# An antibody Fv against a DJ-1/PfpI domain-containing protein

A helical lysine stands out in this site on a DJ-1/PfpI domain-containing protein, held between acidic side chains of the starting Fv's heavy chain. All structures and effects described here are computed, and no binding was measured.

Target: MSKRILHVVTNVSEYKGIHRPTGLWLGELTHAYDEFEKQNYFQDIVSPLGGHSPIEPKSLERFVADASVLKRKNDPAFMQLLETTKKPSEINWQDYDVIYYTGGHGVMWDFLDNAELQDITKNIYEKGGMV

Starting design: VH: QVQLQQSGAELVKPGASVKLSCKASGYTFTSNDMYWVKQRPGQGLEWIGEIDPKYGYTNFNEKFKSKATLTVDKSSSTAYMQLSSLTSEDSAVYYCTRDAAFDYWGQGTLVTVSA VL: DIQMTQSPASLSVSVGETVTITCRASENIYYSLAWYQQKQGKSPQLLVYAASKLADGVPSRFSGSGSGTQYSLKINSLQSEDFGSYYCQHQDRYSVTFGGGTKLEIK

Folding the sequences together gives this model.
């Protein structure tokens, strides 16, 4: 039976107060995405605000960006998923078996403050899903 | 050509502080993070922390958070590391190195903590 | 934090031999691994990045390989200038971790 995965990515584009660019550590998404794709699982991407998820520039540097990152970064269809992330209000938690949070400093800010994402996570956990 | 020139050897007493410098040349100083690495005699490499010279953001190995302070002077293209409350465990060679690939290294600064 | 376990700790070999040094990560690091050479009394120098890519000017007798949690540095036809210490290194958003090092000594 195929499973359905919900990836959570950030909308934060800079550190508050110092304006240093930040965002999604792309490898944390692409590594999980590649593994779930090998299993033929369905995968959706949500962010606290929906829409554009910015990428942490350091995660694209040549010594950090691995084969998985480079493959996905150069795939316009995949990159479009990061421009059109779903809103939490569009998510029916009952459809998902796993909710997967990507890491990174920006994640702490907008994930902690989003009650809809917290409810989705709680409901997936309580029905026996994975978090 | 990229060069990282570090300050000279330091002989210091326990409990004191020392400030080490790393002068960069041959590239745009603010384009890359600067990293600091410790190596005690006959031992391996240990990451201390990093600084983004453009924005001043720092990130530390938790072991060194209360020991080391990282700063930069953009006008002189120089990174600094201050080590506080020195003990014999702080006797080591300290390197600065550029970029997350550690593609260029300074020559190292020997710090000796001796009563 | 990801832990890096490097082996062997030391190795005594002759010029012309082939050596392999391994580095094991506590979890999948997705080829995000570098190798450094440090000759005695000198600063470390980058040999390999992204698990298998040679840094500029590094002789082709050096090669990196691996995937997942296990990575290797291979030195074919060891030369006298290759003796010294070798370190693997991984970094992520939070930290930089070195392996414990391998001292390569002349037999």
């Amino acid at each position: 039976m195929s499973k359905r995965i919900l990836h959570v990515v950030t909308n934060v584009s800079e550190y508050k107060g110092i304006h240093r660019p930040t965002g999604l550590w792309l490898g944390e998404l692409t590594h999980a995405y590649d593994e779930f794709e090998k299993q033929n699982y369905f995968q959706d991407i949500v962010s606290p605000l929906g829409g554009h998820s910015p990428i942490e520039p350091k995660s694209l540097e040549r010594f950090v960006a691995d084969a998985s990152v480079l493959k996905r970064k150069n795939d316009p269809a995949f990159m479009q998923l990061l421009e059109t992330t779903k809103k939490p209000s569009e998510i029916n938690w009952q459809d998902y078996d796993v909710i997967y949070y990507t890491g990174g400093h920006g994640v702490m800010w907008d994930f902690l403050d989003n009650a809809e994402l917290q409810d989705i996570t709680k409901n997936i956990y309580e029905k026996g899903g994975m978090v | 050509q990229v060069q990282l020139q570090q300050s000279g050897a330091e002989l210091v007493k326990p409990g004191a502080s020392v400030k080490l410098s790393c002068k960069a040349s041959g590239y745009t100083f603010t384009s890359n993070d600067m990293y600091w690495v410790k190596q005690r005699p006959g031992q391996g490499l240990e990451w201390i922390g990093e600084i983004d010279p453009k924005y001043g953001y720092t990130n530390f190995n938790e072991k060194f958070k209360s020991k080391a302070t990282l700063t930069v002077d953009k006008s002189s293209s120089t990174a600094y590391m201050q080590l506080s409350s020195l003990t014999s465990e702080d006797s080591a060679v300290y390197y600065c190195t550029r970029d997350a690939a550690f593609d260029y290294w300074g020559q190292g600064t020997l710090v000796t903590v001796s009563a | 934090d990801i832990q890096m376990t490097q082996s062997p700790a030391s190795l005594s070999v002759s010029v012309g031999e082939t050596v392999t040094i391994t580095c094991r990560a506590s979890e999948n690091i997705y080829y995000s691994l570098a190798w450094y050479q440090q000759k005695q009394g000198k600063s470390p120098q980058l040999l390999v990045y992204a698990a298998s890519k040679l840094a500029d000017g590094v002789p082709s007798r050096f090669s990196g390989s691996g995937s997942g949690t296990q990575y290797s540095l291979k030195i074919n036809s060891l030369q006298s200038e290759d003796f010294g210490s070798y370190y693997c290194q991984h970094q992520d958003r939070y930290s930089v971790t070195f392996g414990g090092g391998t001292k390569l000594e002349i037999k």

H: and L: mark heavy- and light-chain residues, numbered sequentially along each chain; unprefixed residues are the target's. The lysine, K58, forms salt bridges with H:D33 and H:E50.

## The heavy-chain face

The first design is H:Y57D/H:D99G/L:Y30Q. H:Y57 lies against Y15, I18 and R20, H:D99 near E61, and L:Y30 against H31. The change is predicted to hurt binding severely. No reliable pose emerges; losing aromatic packing could be responsible, but the mutations are not separated.

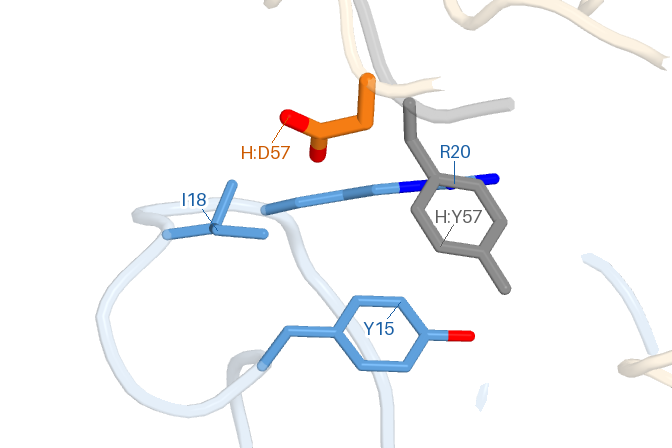
H:Y57D beside Y15, I18 and R20, with the old side chain gray, the new one orange and target residues blue. Only one of the repeated predictions is pictured each time, with dashes for its possible hydrogen bonds; the text follows the consensus of the predictions, so the two can differ.

H:A101R replaces a CDR-H3 alanine that rests on F63. The likely result is a large loss in predicted affinity. The complex cannot be placed with confidence, perhaps because arginine is too long for this spot.

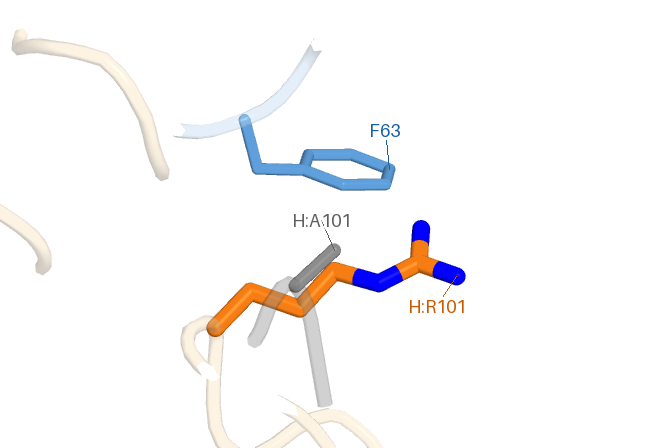
H:A101R beside F63.

H:D99G/H:A101L alters both the aspartate near E61 and the alanine on F63. The pair seems to hurt modelled binding. The pose is again uncertain. Leucine suits an aromatic neighbor chemically, so its bulk is a suspect, although the glycine may contribute.

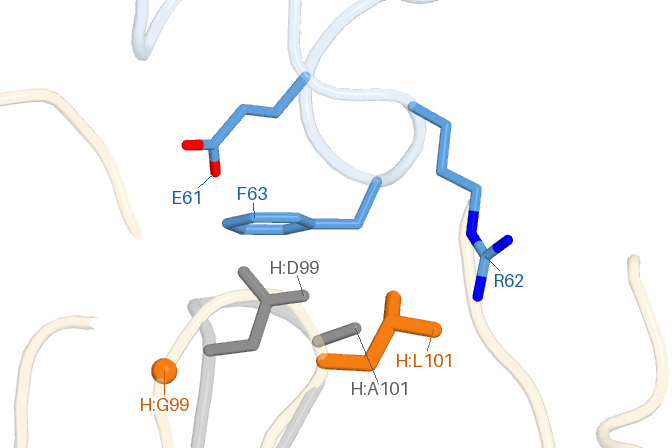
H:A101L and H:D99G beside E61, R62 and F63.

H:A101K puts lysine at the same F63 contact. Relative to the start, it sharply lowers predicted affinity. No dependable pose results, and crowding would account for all three alanine replacements.

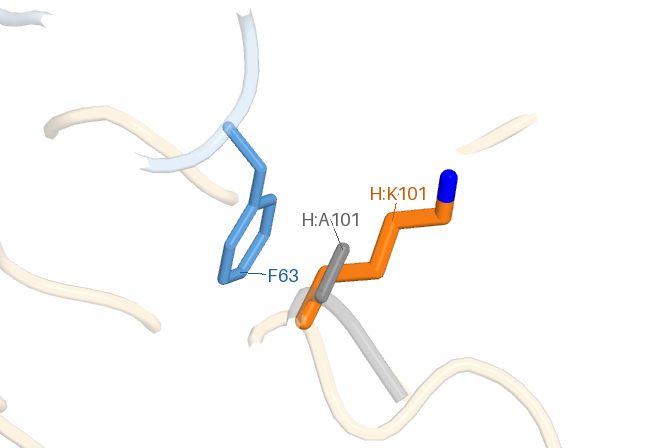
H:A101K beside F63.

H:D99G alone removes the carboxylate near E61. This change is predicted to help binding, giving the best design so far. Glycine only grazes E61, but the H:A100 backbone now hydrogen-bonds to it. H:D52 gains packing on R20 and L:I2 on H105, while L:Y49 loses its hydrogen bond to R62. Relief of like-charge repulsion probably explains the gain, and the result implicates leucine in the earlier double mutant.

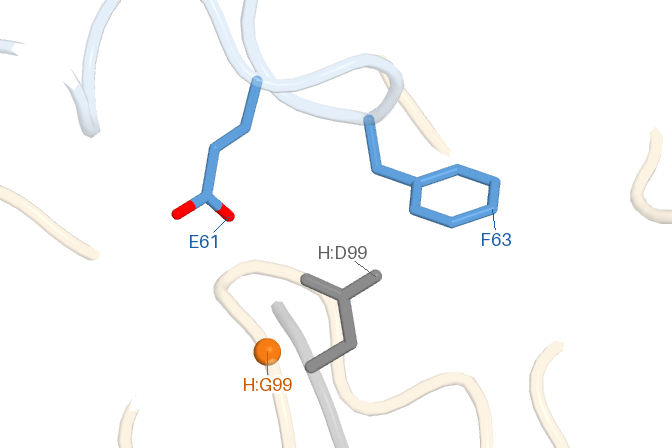
H:D99G beside E61 and F63.

## The light-chain face and adjoining CDR-H3

On the H:D99G background, L:Y30Q replaces a CDR-L1 tyrosine that contacts H31 and hydrogen-bonds to Y100. There is probably no real difference in predicted affinity, and it is not kept. Glutamine retains the Y100 bond and bonds to H31 through its own backbone, suggesting that polar contacts can substitute for the ring.

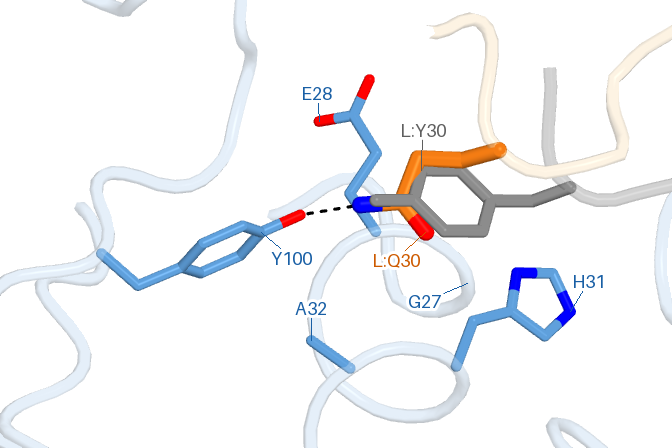
L:Y30Q beside G27, E28, H31, A32 and Y100.

L:D92S shortens a CDR-L3 residue hydrogen-bonded to H105. It seems not to matter for modelled binding and is set aside. Serine makes no lasting contact, and other packing on H105 and R20 lapses, so these contacts appear dispensable.

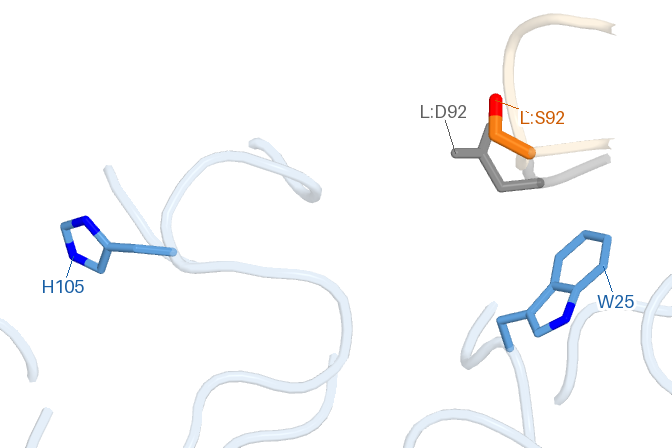
L:D92S beside W25 and H105.

H:F102L/L:Q91Y changes a phenylalanine with no stable target contact and a glutamine that just brushes W25 and K58. Against the best design so far, the pair raises predicted affinity, and both mutations carry forward. L:Y91 packs against W25 and V64, L:R93 gains packing on E56, and H:L102 stays out of contact. Covering hydrophobic surface with a ring is a plausible reason, though an indirect contribution from leucine cannot be excluded.

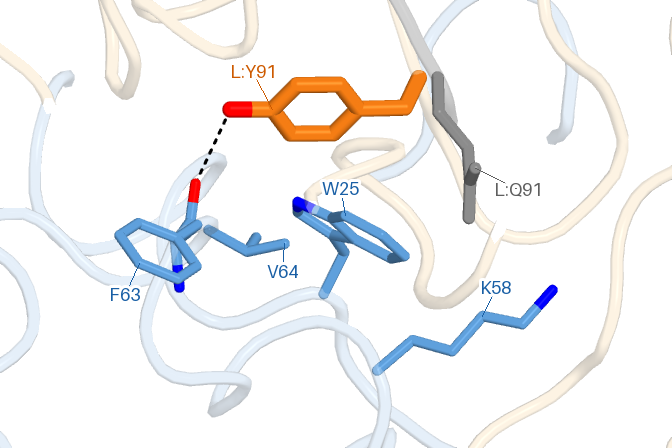
L:Q91Y beside W25, K58, F63 and V64.

H:A101L/L:Y31Q/L:D92S alters contacts with F63, H31 and H105, respectively. The change is expected to hurt binding badly, and no trustworthy pose is found. Earlier designs cast suspicion on leucine rather than serine, but the glutamine's share is unknown.

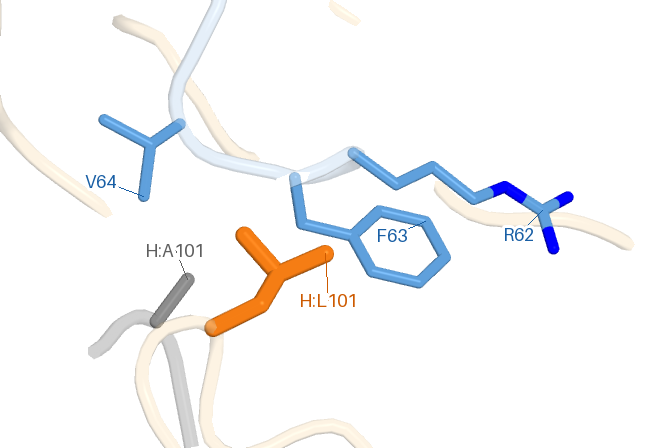
H:A101L beside R62, F63 and V64, with the variant laid onto the earlier design's pose.

In H:D103Y/L:Y30N/L:D92N, the outgoing H:D103 lies on F63, L:Y30 contacts E28 and Y100, and L:D92 bonds to H105. The likely result is a gain in predicted affinity, and this becomes the best design so far. H:Y103 keeps the F63 contact, while L:N30 packs on E28 and H31 and hydrogen-bonds to H31 and the G27 backbone. L:N92 only skims W25 and K58, and H:N32 gains a hydrogen bond to E61. Aromatic pairing, new hydrogen bonds and reduced negative charge may all contribute; none is isolated.

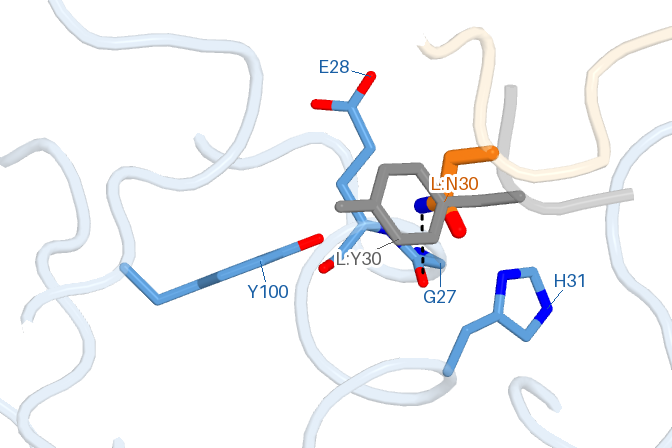
L:Y30N beside G27, E28, H31 and Y100.

## The charged patch and its flanks

H:Y35F/H:Y57F/L:N28Y changes a tyrosine hydrogen-bonded to K58, another lying on Y15 and R20, and an asparagine without a persistent contact. The set seems to hurt modelled binding greatly. H:F57 still packs, now also on I18, but H:F35 hardly reaches K58 and L:Y28 only grazes Y100. L:R93 loses its backbone bond to K58 and its packing on E56, and the H:E50–R20 salt bridge disappears. Poorer hydrogen bonding around K58 is a possible, unisolated cause.

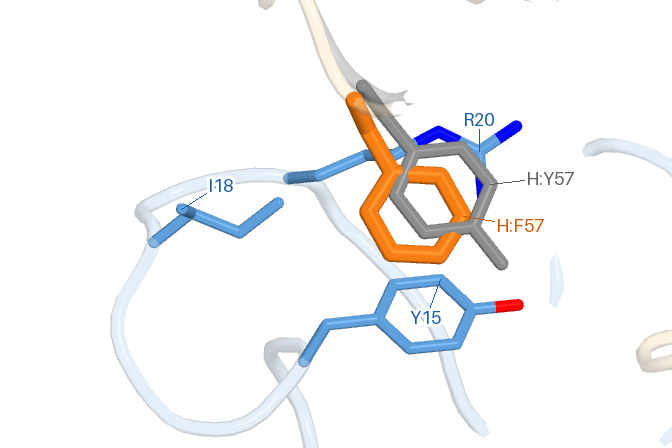
H:Y57F beside Y15, I18 and R20.

H:N32H/H:A101L/H:Y103D changes the asparagine bonded to E61 and two residues on F63. Compared with the best design so far, it markedly lowers predicted affinity. H:L101 and H:D103 both still contact F63, but H:H32 nearly leaves E61, L:N30 loses G27 and E28, and H:E50 loses R20. Leucine can evidently reach the ring, yet its bulk may shift the docking; the other two mutations could also be costly.

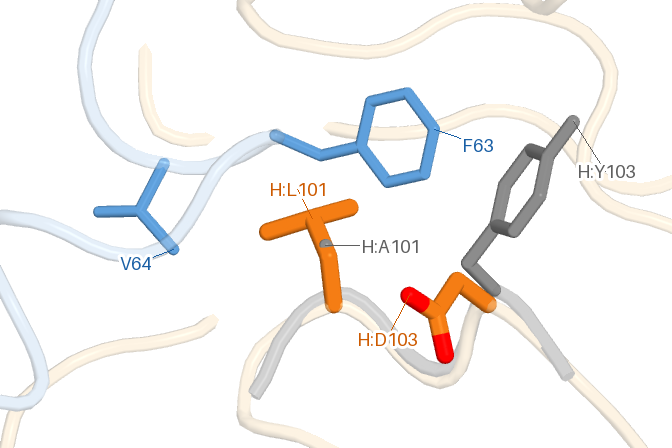
H:A101L and H:Y103D beside F63 and V64.

L:D56L/L:N92H replaces a CDR-L2 aspartate paired with R62 and an asparagine lightly touching W25 and K58. The change is predicted to hurt binding substantially. L:L56 makes no stable contact, while L:H92 packs on and hydrogen-bonds to E28. L:Y91 loses W25, L:N30 its packing on H31, and H:E50 its bridge to R20. Either the missing R62 salt bridge or displacement by histidine could explain the drop.

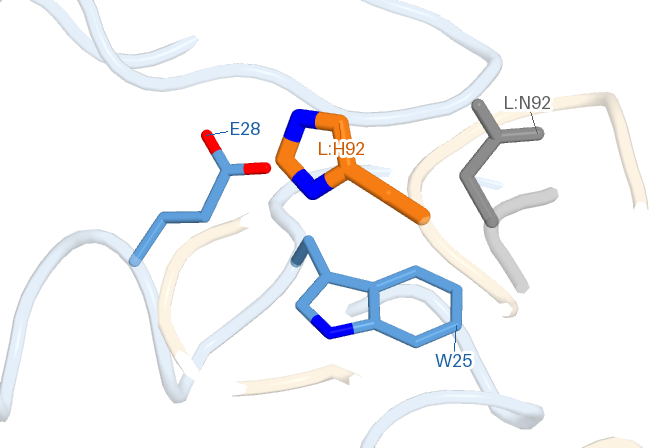
L:N92H beside W25 and E28.

L:Y31L exchanges a tyrosine lying against H31. It probably makes no real difference to predicted affinity and is not retained. Leucine preserves the packing, although L:N30 loses its G27 bond, so an aliphatic surface appears sufficient.

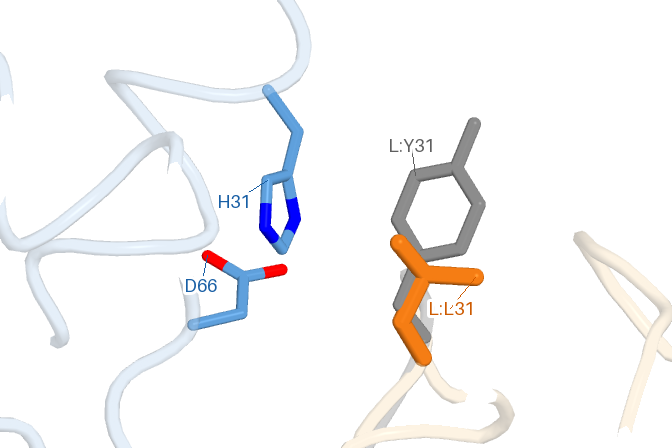
L:Y31L beside H31 and D66.

H:E50Y replaces the CDR-H2 glutamate bridging R20 and K58. It seems not to matter for modelled binding and is not adopted. Tyrosine only brushes Y15, R20 and K58, while H:D33 gains packing on K58 and L:R93 a hydrogen bond to T22. Neighboring aspartates may compensate, so losing the H:E50–R20 bridge is unlikely to explain the earlier drops by itself.

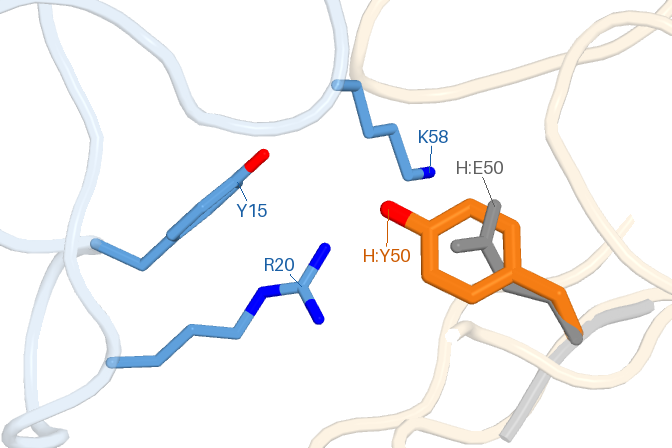
H:E50Y beside Y15, R20 and K58.

## The assembled interface

The best design overall carries H:D99G/H:F102L/H:D103Y and L:Y30N/L:Q91Y/L:D92N. It is predicted to bind far better than the start, with a confidently modelled interface.

Final design: VH: QVQLQQSGAELVKPGASVKLSCKASGYTFTSNDMYWVKQRPGQGLEWIGEIDPKYGYTNFNEKFKSKATLTVDKSSSTAYMQLSSLTSEDSAVYYCTRGAALYYWGQGTLVTVSA VL: DIQMTQSPASLSVSVGETVTITCRASENINYSLAWYQQKQGKSPQLLVYAASKLADGVPSRFSGSGSGTQYSLKINSLQSEDFGSYYCQHYNRYSVTFGGGTKLEIK

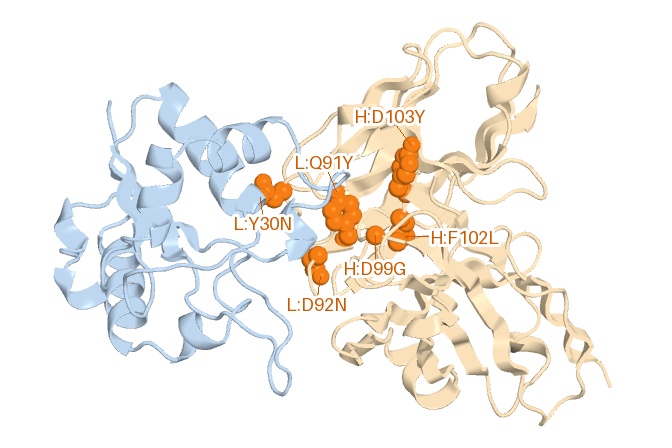
The whole final complex, with the target pale blue, the binder pale orange and side chains that differ from the start as orange spheres.

The predictions favor an acidic, hydrogen-bonding patch around R20 and K58, supplied by H:D33, H:D52 and H:Y35, with H:E50 replaceable. H:Y55 and H:Y57 cover the adjacent loop, and L:R93 pairs with E56. Near E61, they favor glycine over an acid at H:99, with hydrogen bonds from H:N32 and the H:A100 backbone.

At F63, the preferred arrangement is a small H:A101 accompanied by H:Y103, L:L46 and L:Y49. Tyrosine at L:91 suits W25 and V64, and asparagine at L:30 suits G27 and H31, though these and H:Y103 were introduced only in combinations. L:31 accepts tyrosine or leucine.

The clearest thing to avoid is enlarging H:101, since every design that does so is predicted to bind worse. Removing the H:Y35 hydroxyl, the H:57 ring or the L:D56 charge opposite R62 also looks risky, on the weaker evidence of combined mutations.